# A nanobody against the UPF0102 protein CEN88_357

This site on the bacterial UPF0102 protein CEN88_357 posed a mixed chemical problem. Leucines and a tyrosine lay among charged side chains and exposed backbone, so a binder had to cover greasy surface without stranding polar groups. Every structure and binding effect described here was computed, not measured.

Target: MGDARKILGFRGEKRAVQFLVRKNYQILDQNLRLKFGEIDILAADGDDIVIVEVKTKTGDEMGNPLEQIDKKKRKKLLLLAREIYRLYPDRNIRIDAIGIEDNKIDHIKNAVGFE

Starting nanobody: QVQLVESGGGLVQAGGSLRLSCAVSGRSIIIRYMGWFRQAPGKEREFVATIDIIRGETLYADSVKGRFTISRDTAKNMVFLQMNSLKIEDTALYYCAVLPPSYSPSGYDPSNFNYWGQGTQVTVSS

Backbone model:
Amino acid sequence: MGDARKILGFRGEKRAVQFLVRKNYQILDQNLRLKFGEIDILAADGDDIVIVEVKTKTGDEMGNPLEQIDKKKRKKLLLLAREIYRLYPDRNIRIDAIGIEDNKIDHIKNAVGFE
Amino acid sequence: QVQLVESGGGLVQAGGSLRLSCAVSGRSIIIRYMGWFRQAPGKEREFVATIDIIRGETLYADSVKGRFTISRDTAKNMVFLQMNSLKIEDTALYYCAVLPPSYSPSGYDPSNFNYWGQGTQVTVSS
């Protein structure tokens, strides 16, 4: 088991939740399993429903959160967004990324676009 | 502001069926849970059924399991309660309720629901 990686991931998601709450996002769910995959954080930013992908970096990793979301993951996130739209068809659905590196949090809104 | 309007109540014979509807309007909150509660004369409001609209999980009071079904029409922003095999003891004013996303996980307690409709009367006769 990769206990150190799991602990780092849990701490990263907890910090991402706290960051979003401080920005007045409401947390709808965490680690939500749907047909096409799992959503790390599902949140609301006013009228927008936001799928948040959380990436935790070690000190050896470089790049921003957008560069760490590969083509396969982007496709999965778009499928997940369609599942969320079926639950909330009157709302805008957005996909954000949050990168966590040591004491830095980087939040990219609309990290995955639908076109 | 969120508004909830119940309909579908009425007088029905024991063993009969009714379908309650709740139309939800307004966009000021994002809804996580929808539920039905009821209040008979002289009694406290009690839990009937809830649906978690994100995870799809449903919960029912023991007294209605197997007879009542909660469901949702997302396109019309409505929630329903299909009531079958009705008993005299089901006579009550039925309320629809919704809860925003900051809700803790207890879906049974009426004090945890923040938005209520006016209610629709269901009367079951012998």

Residues are numbered sequentially along each chain, not by an antibody scheme. Each mutant was made from and compared with the baseline, the best design up to that point. All swaps were in the binder, whose binding loops are CDR1, CDR2 and CDR3.

## CDR1 and the target's charged residues

Consider R27L/I29L/R32K/S102D. It was predicted to hurt binding. Binder R27 had rested against target D90 and R91 and hydrogen-bonded to the D90 backbone; leucine kept only a backbone bond to R91. Binder L29 retained its own backbone bond to target R91, and K32 preserved the salt bridge to target D29 and the bond to the L28 backbone. Position 102 made no steady contact. Elsewhere, binder R72 lost its bond to the target L87 backbone, and binder D52 approached the like-charged target D29. Lost bonds and repulsion may both have contributed.

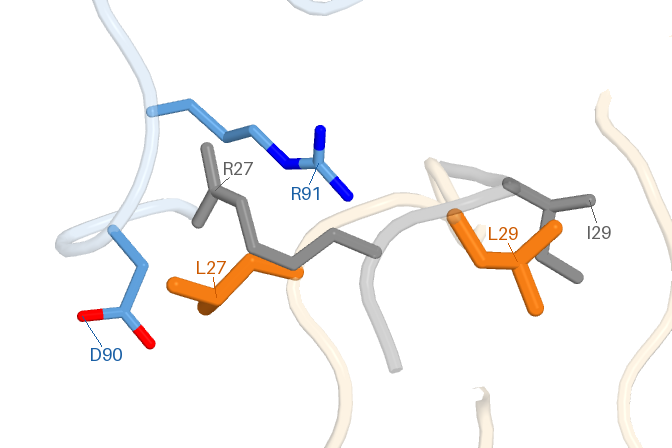
R27L and I29L near target D90 and R91, with old side chains gray, new ones orange and target residues blue. In every panel, a dashed line is a polar contact in that particular model; the description keeps to bonds found in a majority of the models.

The predicted status of R27K/I31Y/I54P/S102A was greatly diminished affinity. The mutant could not be placed reliably, so its contacts were unknown. In the baseline, binder I31 made a backbone bond to target Y88, and I54 nestled against target L32, L42 and Y88. Proline might have distorted CDR2 over this hydrophobic patch, although no swap was isolated.

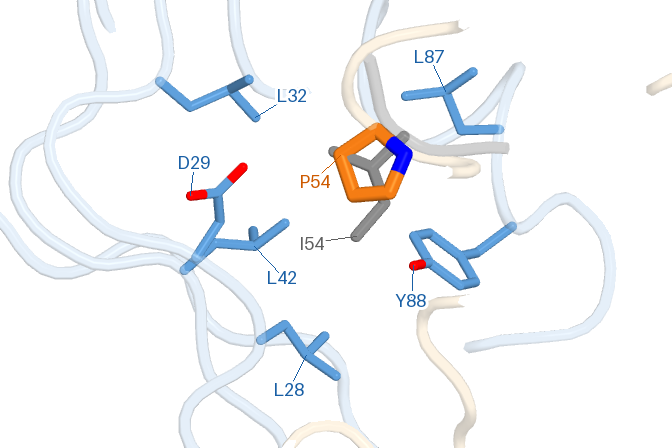
I54P among target L28, D29, L32, L42, L87 and Y88.

The model said R27G/R32I/P101I weakened the interface severely, and it gave no dependable arrangement. Isoleucine could not replace binder R32's salt bridge to target D29, and glycine had no side chain to offer target D90. In CDR3, the rigid P101 ring that had covered target Q26 and L28 was also gone. Any of these losses could have mattered.

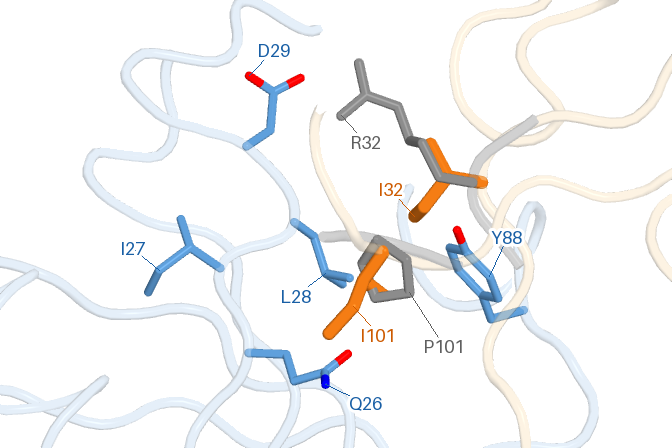
P101I and R32I laid onto the baseline pose, near target Q26, L28 and D29.

I30W/R32T/R55G was expected to lower affinity sharply. Binder I30 had fitted among target L28, I49, Y88 and R91, while R32 and R55 both paired with target D29. The mutant docked differently: W30 met a surface including target L78, I95 and F114, the T32 backbone bonded to target R82, and G55 grazed target K75. Added bulk and lost charge plausibly disfavored the original site.

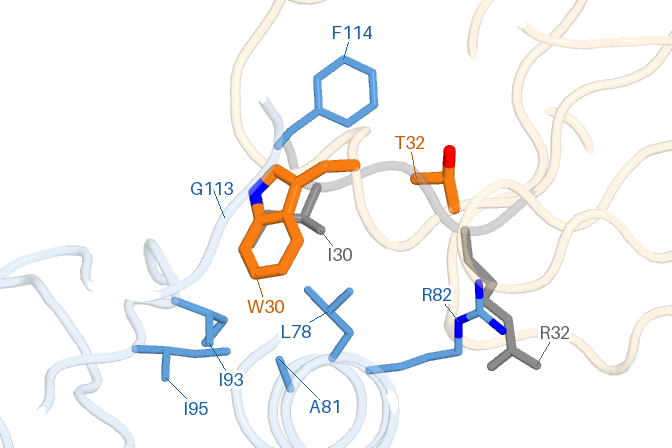
I30W and R32T near target L78, R82, I95 and F114, with the baseline laid onto the mutant's pose.

## CDR2 and the surface around target L87 and Y88

With G56Q/S102R/S106N, the complex was predicted to form more readily. Binder G56 had made no steady contact, whereas glutamine reached target L87, and binder I54 additionally touched target L28 and D29. Positions 102 and 106 had no steady partner before or after. Broader CDR2 packing was a reasonable explanation, though unproven. All three swaps entered the baseline.

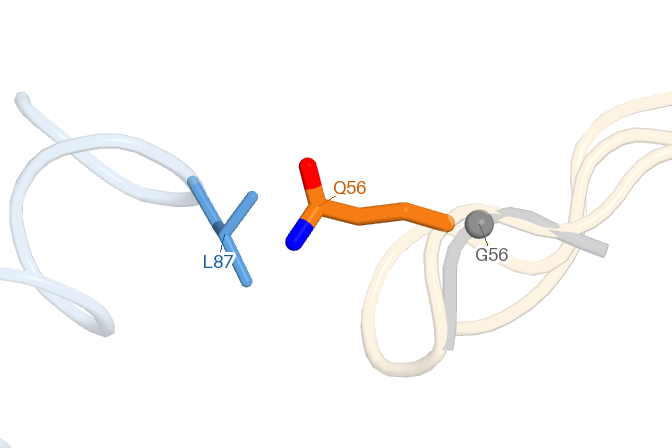
G56Q beside target L87.

When I30N/I31W/I53V/I54S was tried, modelled binding dropped steeply, and no trustworthy pose emerged. Binder I30, I53 and I54 had all leaned on target Y88. Making 30 and 54 polar probably removed much of the benefit of burying that surface.

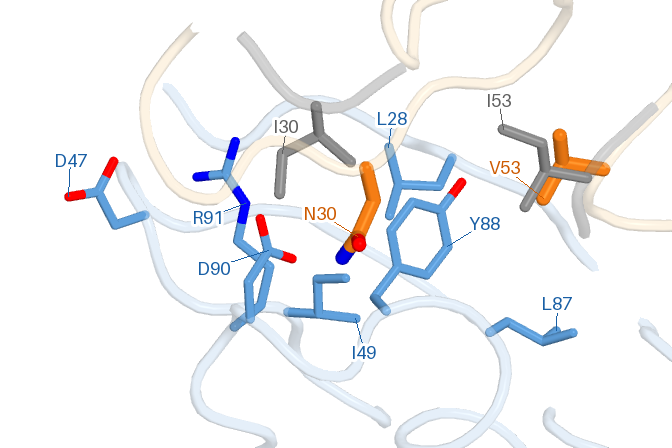
I30N and I53V laid onto the baseline pose, near target L28, I49 and Y88.

Now take I54V/Q56G/L99Q, which was predicted to hurt binding badly. Binder V54 lost target L28 but kept its other partners, G56 gave up target L87, and R27 stopped packing against target R91. Position 99 had no steady target contact in either form, so any effect there was probably indirect, perhaps through loop shape. These modest contact changes did not fully explain so large a drop.

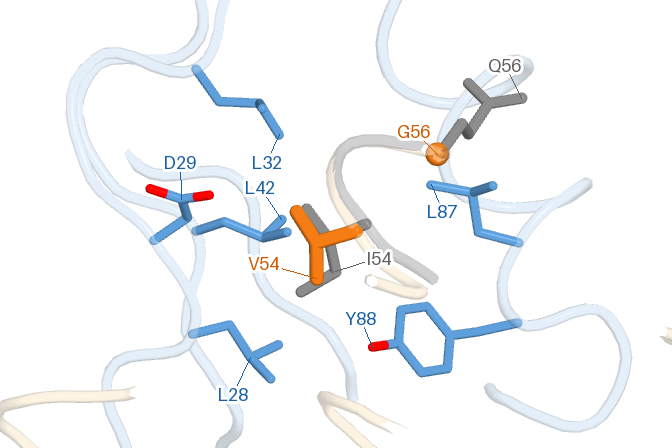
I54V and Q56G near target L28, L32, L42, L87 and Y88.

## CDR1 between target L28 and R91

For R27M/I30Y/I31F, predicted affinity stood far below the baseline's, with no credible placement. Methionine could not keep the salt bridge that binder R27 now made with target D90, and tyrosine may have been too large for the space I30 had filled.

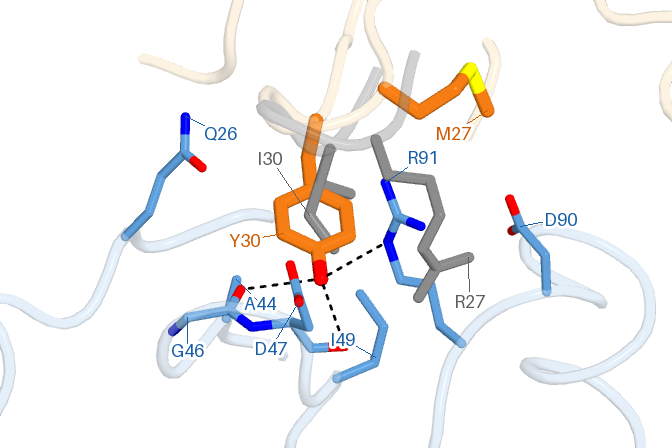
I30Y and R27M near target A44, I49, D90 and R91.

According to the model, R27P/I29S/I31M/Y103L greatly weakened the interface. Binder P27 lost hold of target D90 and R91, and P101 slipped off target Q26. Binder S29 and M31 kept their backbone bonds to target R91 and Y88, respectively, showing that such bonds can survive a change of side chain, and binder S28 gained one to R91. Position 103 remained without a steady partner. The loss at 27 was one possible cause.

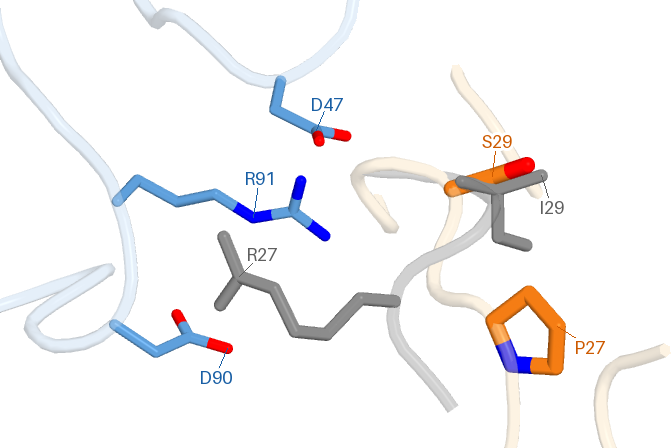
R27P and I29S near target D47, D90 and R91.

I29S/R32H/P101L/Y103K was expected to reduce affinity substantially. Binder H32 only brushed target L28 and Y88, without arginine's salt bridge or hydrogen bond, and L101 kept target Q26 but lost L28. Binder S29 retained its backbone bond and K103 found no steady partner, while R27 lost contacts with target R91 and I54 with target D29. Histidine, shorter and mostly neutral, probably suited that aspartate poorly.

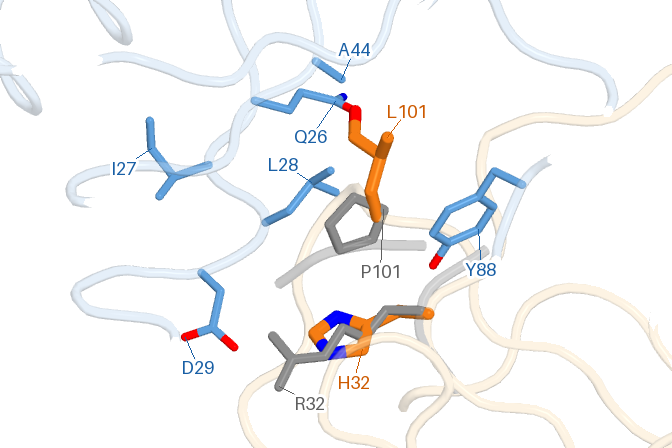
P101L and R32H near target Q26, L28, D29 and Y88.

Once the binder carried R27T/I30A/R32S/P101L, its complex was predicted to form far less readily. Its position was uncertain, but the swaps removed the arginines that had paired with target D90 and D29, shrank the hydrophobic side chain at 30 and replaced the proline over target L28. Too little complementary surface may have remained.

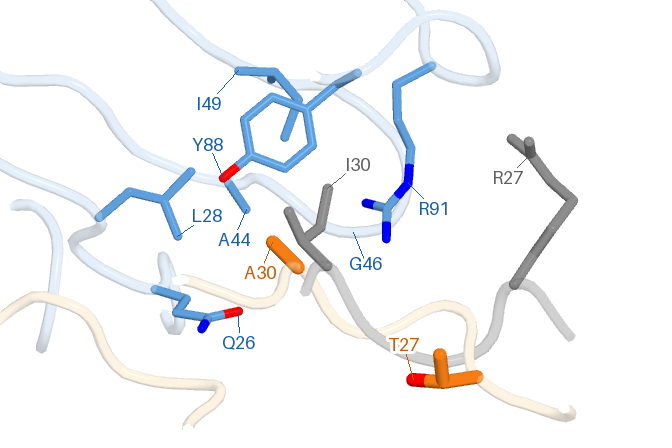
I30A and R27T near target L28, I49, Y88 and R91.

## The loops along the target's Q26 to D29 strand

I29V/I54V/Y103L/Y108R was tried, and binding rose in the model. Binder L103 settled against target I27, where tyrosine had made no steady contact, and R32 added packing against target L28. Binder V29 kept its backbone bond, V54 kept all of isoleucine's partners, position 108 stayed unengaged, and R27 lost packing against target R91. The new strand contacts may have helped. However, I54V and Y103L had each appeared in a much poorer mutant, where their contacts differed, so context seemed to matter. All four swaps were carried forward.

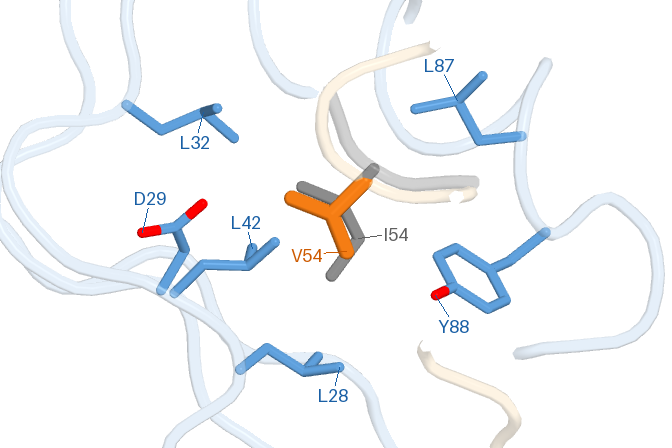
I54V among target L28, D29, L32, L42 and Y88.

Next came I30T/V54D/R55P/P101F. It was predicted to damage binding heavily, and no reliable complex was found. Aspartate at 54 would have brought negative charge among the target's leucines and beside its D29, just as R55P removed a salt bridge to that residue. This mismatch was a likely contributor, alongside the changes at packing positions 30 and 101.

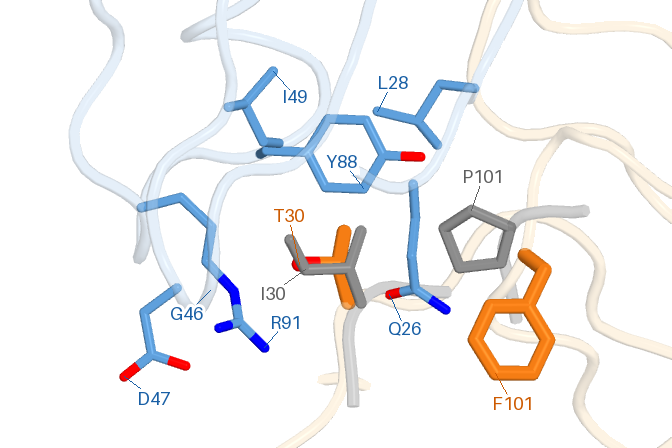
I30T and P101F laid onto the baseline pose, near target Q26, L28, I49 and Y88.

The computed verdict on R27A/V29I/P101V was much lower affinity. Binder A27 scarcely reached target R91, although I29 kept its backbone bond there. Binder V101 held target Q26 but not L28, R32 and V54 also lost packing against that leucine, and L103 left target I27. Proline may have helped seat the loops along this strand, but its role could not be separated from the other swaps.

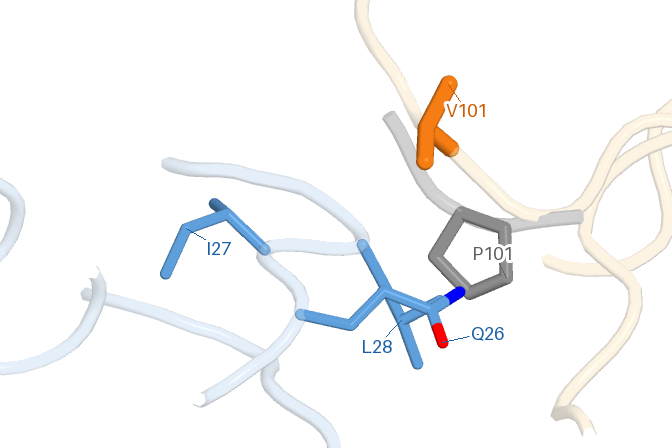
P101V beside target Q26, I27 and L28.

The model indicated that I30T/I31K/P101S weakened the interface drastically. Binder T30 still touched target L28 and Y88 and hydrogen-bonded to R91, but lacked isoleucine's reach to target A44, D47 and I49. Binder K31 kept its backbone bond, while S101 merely skimmed target Q26 and I27. The backbone bonds from binder R27 and V29 to target R91 vanished, as did V54's contact with target L28. The new hydrogen bond apparently could not repay these losses.

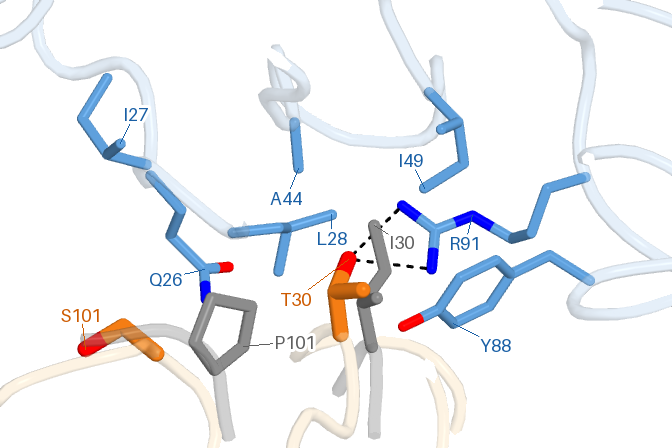
I30T and P101S near target Q26, L28, A44, I49, Y88 and R91.

## The whole interface

The best design combined G56Q/S102R/S106N with I29V/I54V/Y103L/Y108R. It was predicted to bind better than the starting nanobody, with a confidently modelled interface.

Final nanobody: QVQLVESGGGLVQAGGSLRLSCAVSGRSVIIRYMGWFRQAPGKEREFVATIDIVRQETLYADSVKGRFTISRDTAKNMVFLQMNSLKIEDTALYYCAVLPPRLSPNGRDPSNFNYWGQGTQVTVSS

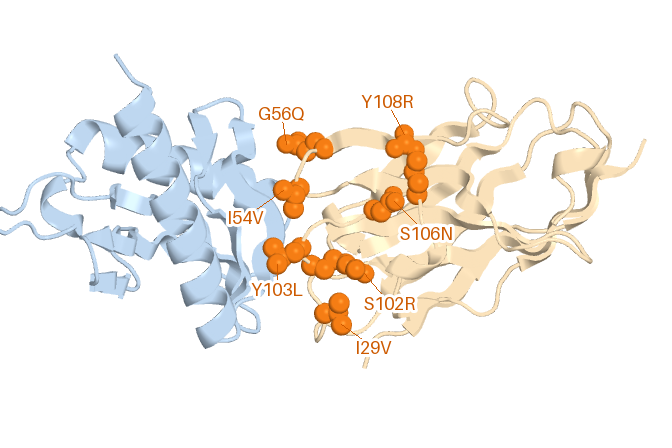
The final complex, with the target pale blue, the binder pale orange and side chains that differ from the start as orange spheres.

Because swaps always came in groups, preferences at single positions remained inferences. The predictions favored a hydrophobic center, with binder I30 against target L28, I49 and Y88, and valine or isoleucine at 54 against target L32, L42 and Y88. Around it, they favored positive side chains at binder 32 and 55 facing target D29, arginine at 27, and a CDR1 backbone able to bond to target R91 and Y88. Binder P101 over target Q26 and L28, Q56 against target L87, and L103 against target I27 extended the packing. The predictions disfavored combinations that made binder position 30 aromatic, tiny or polar, put proline or a polar residue at 54, removed the charges facing target D29, or replaced binder R27 or P101.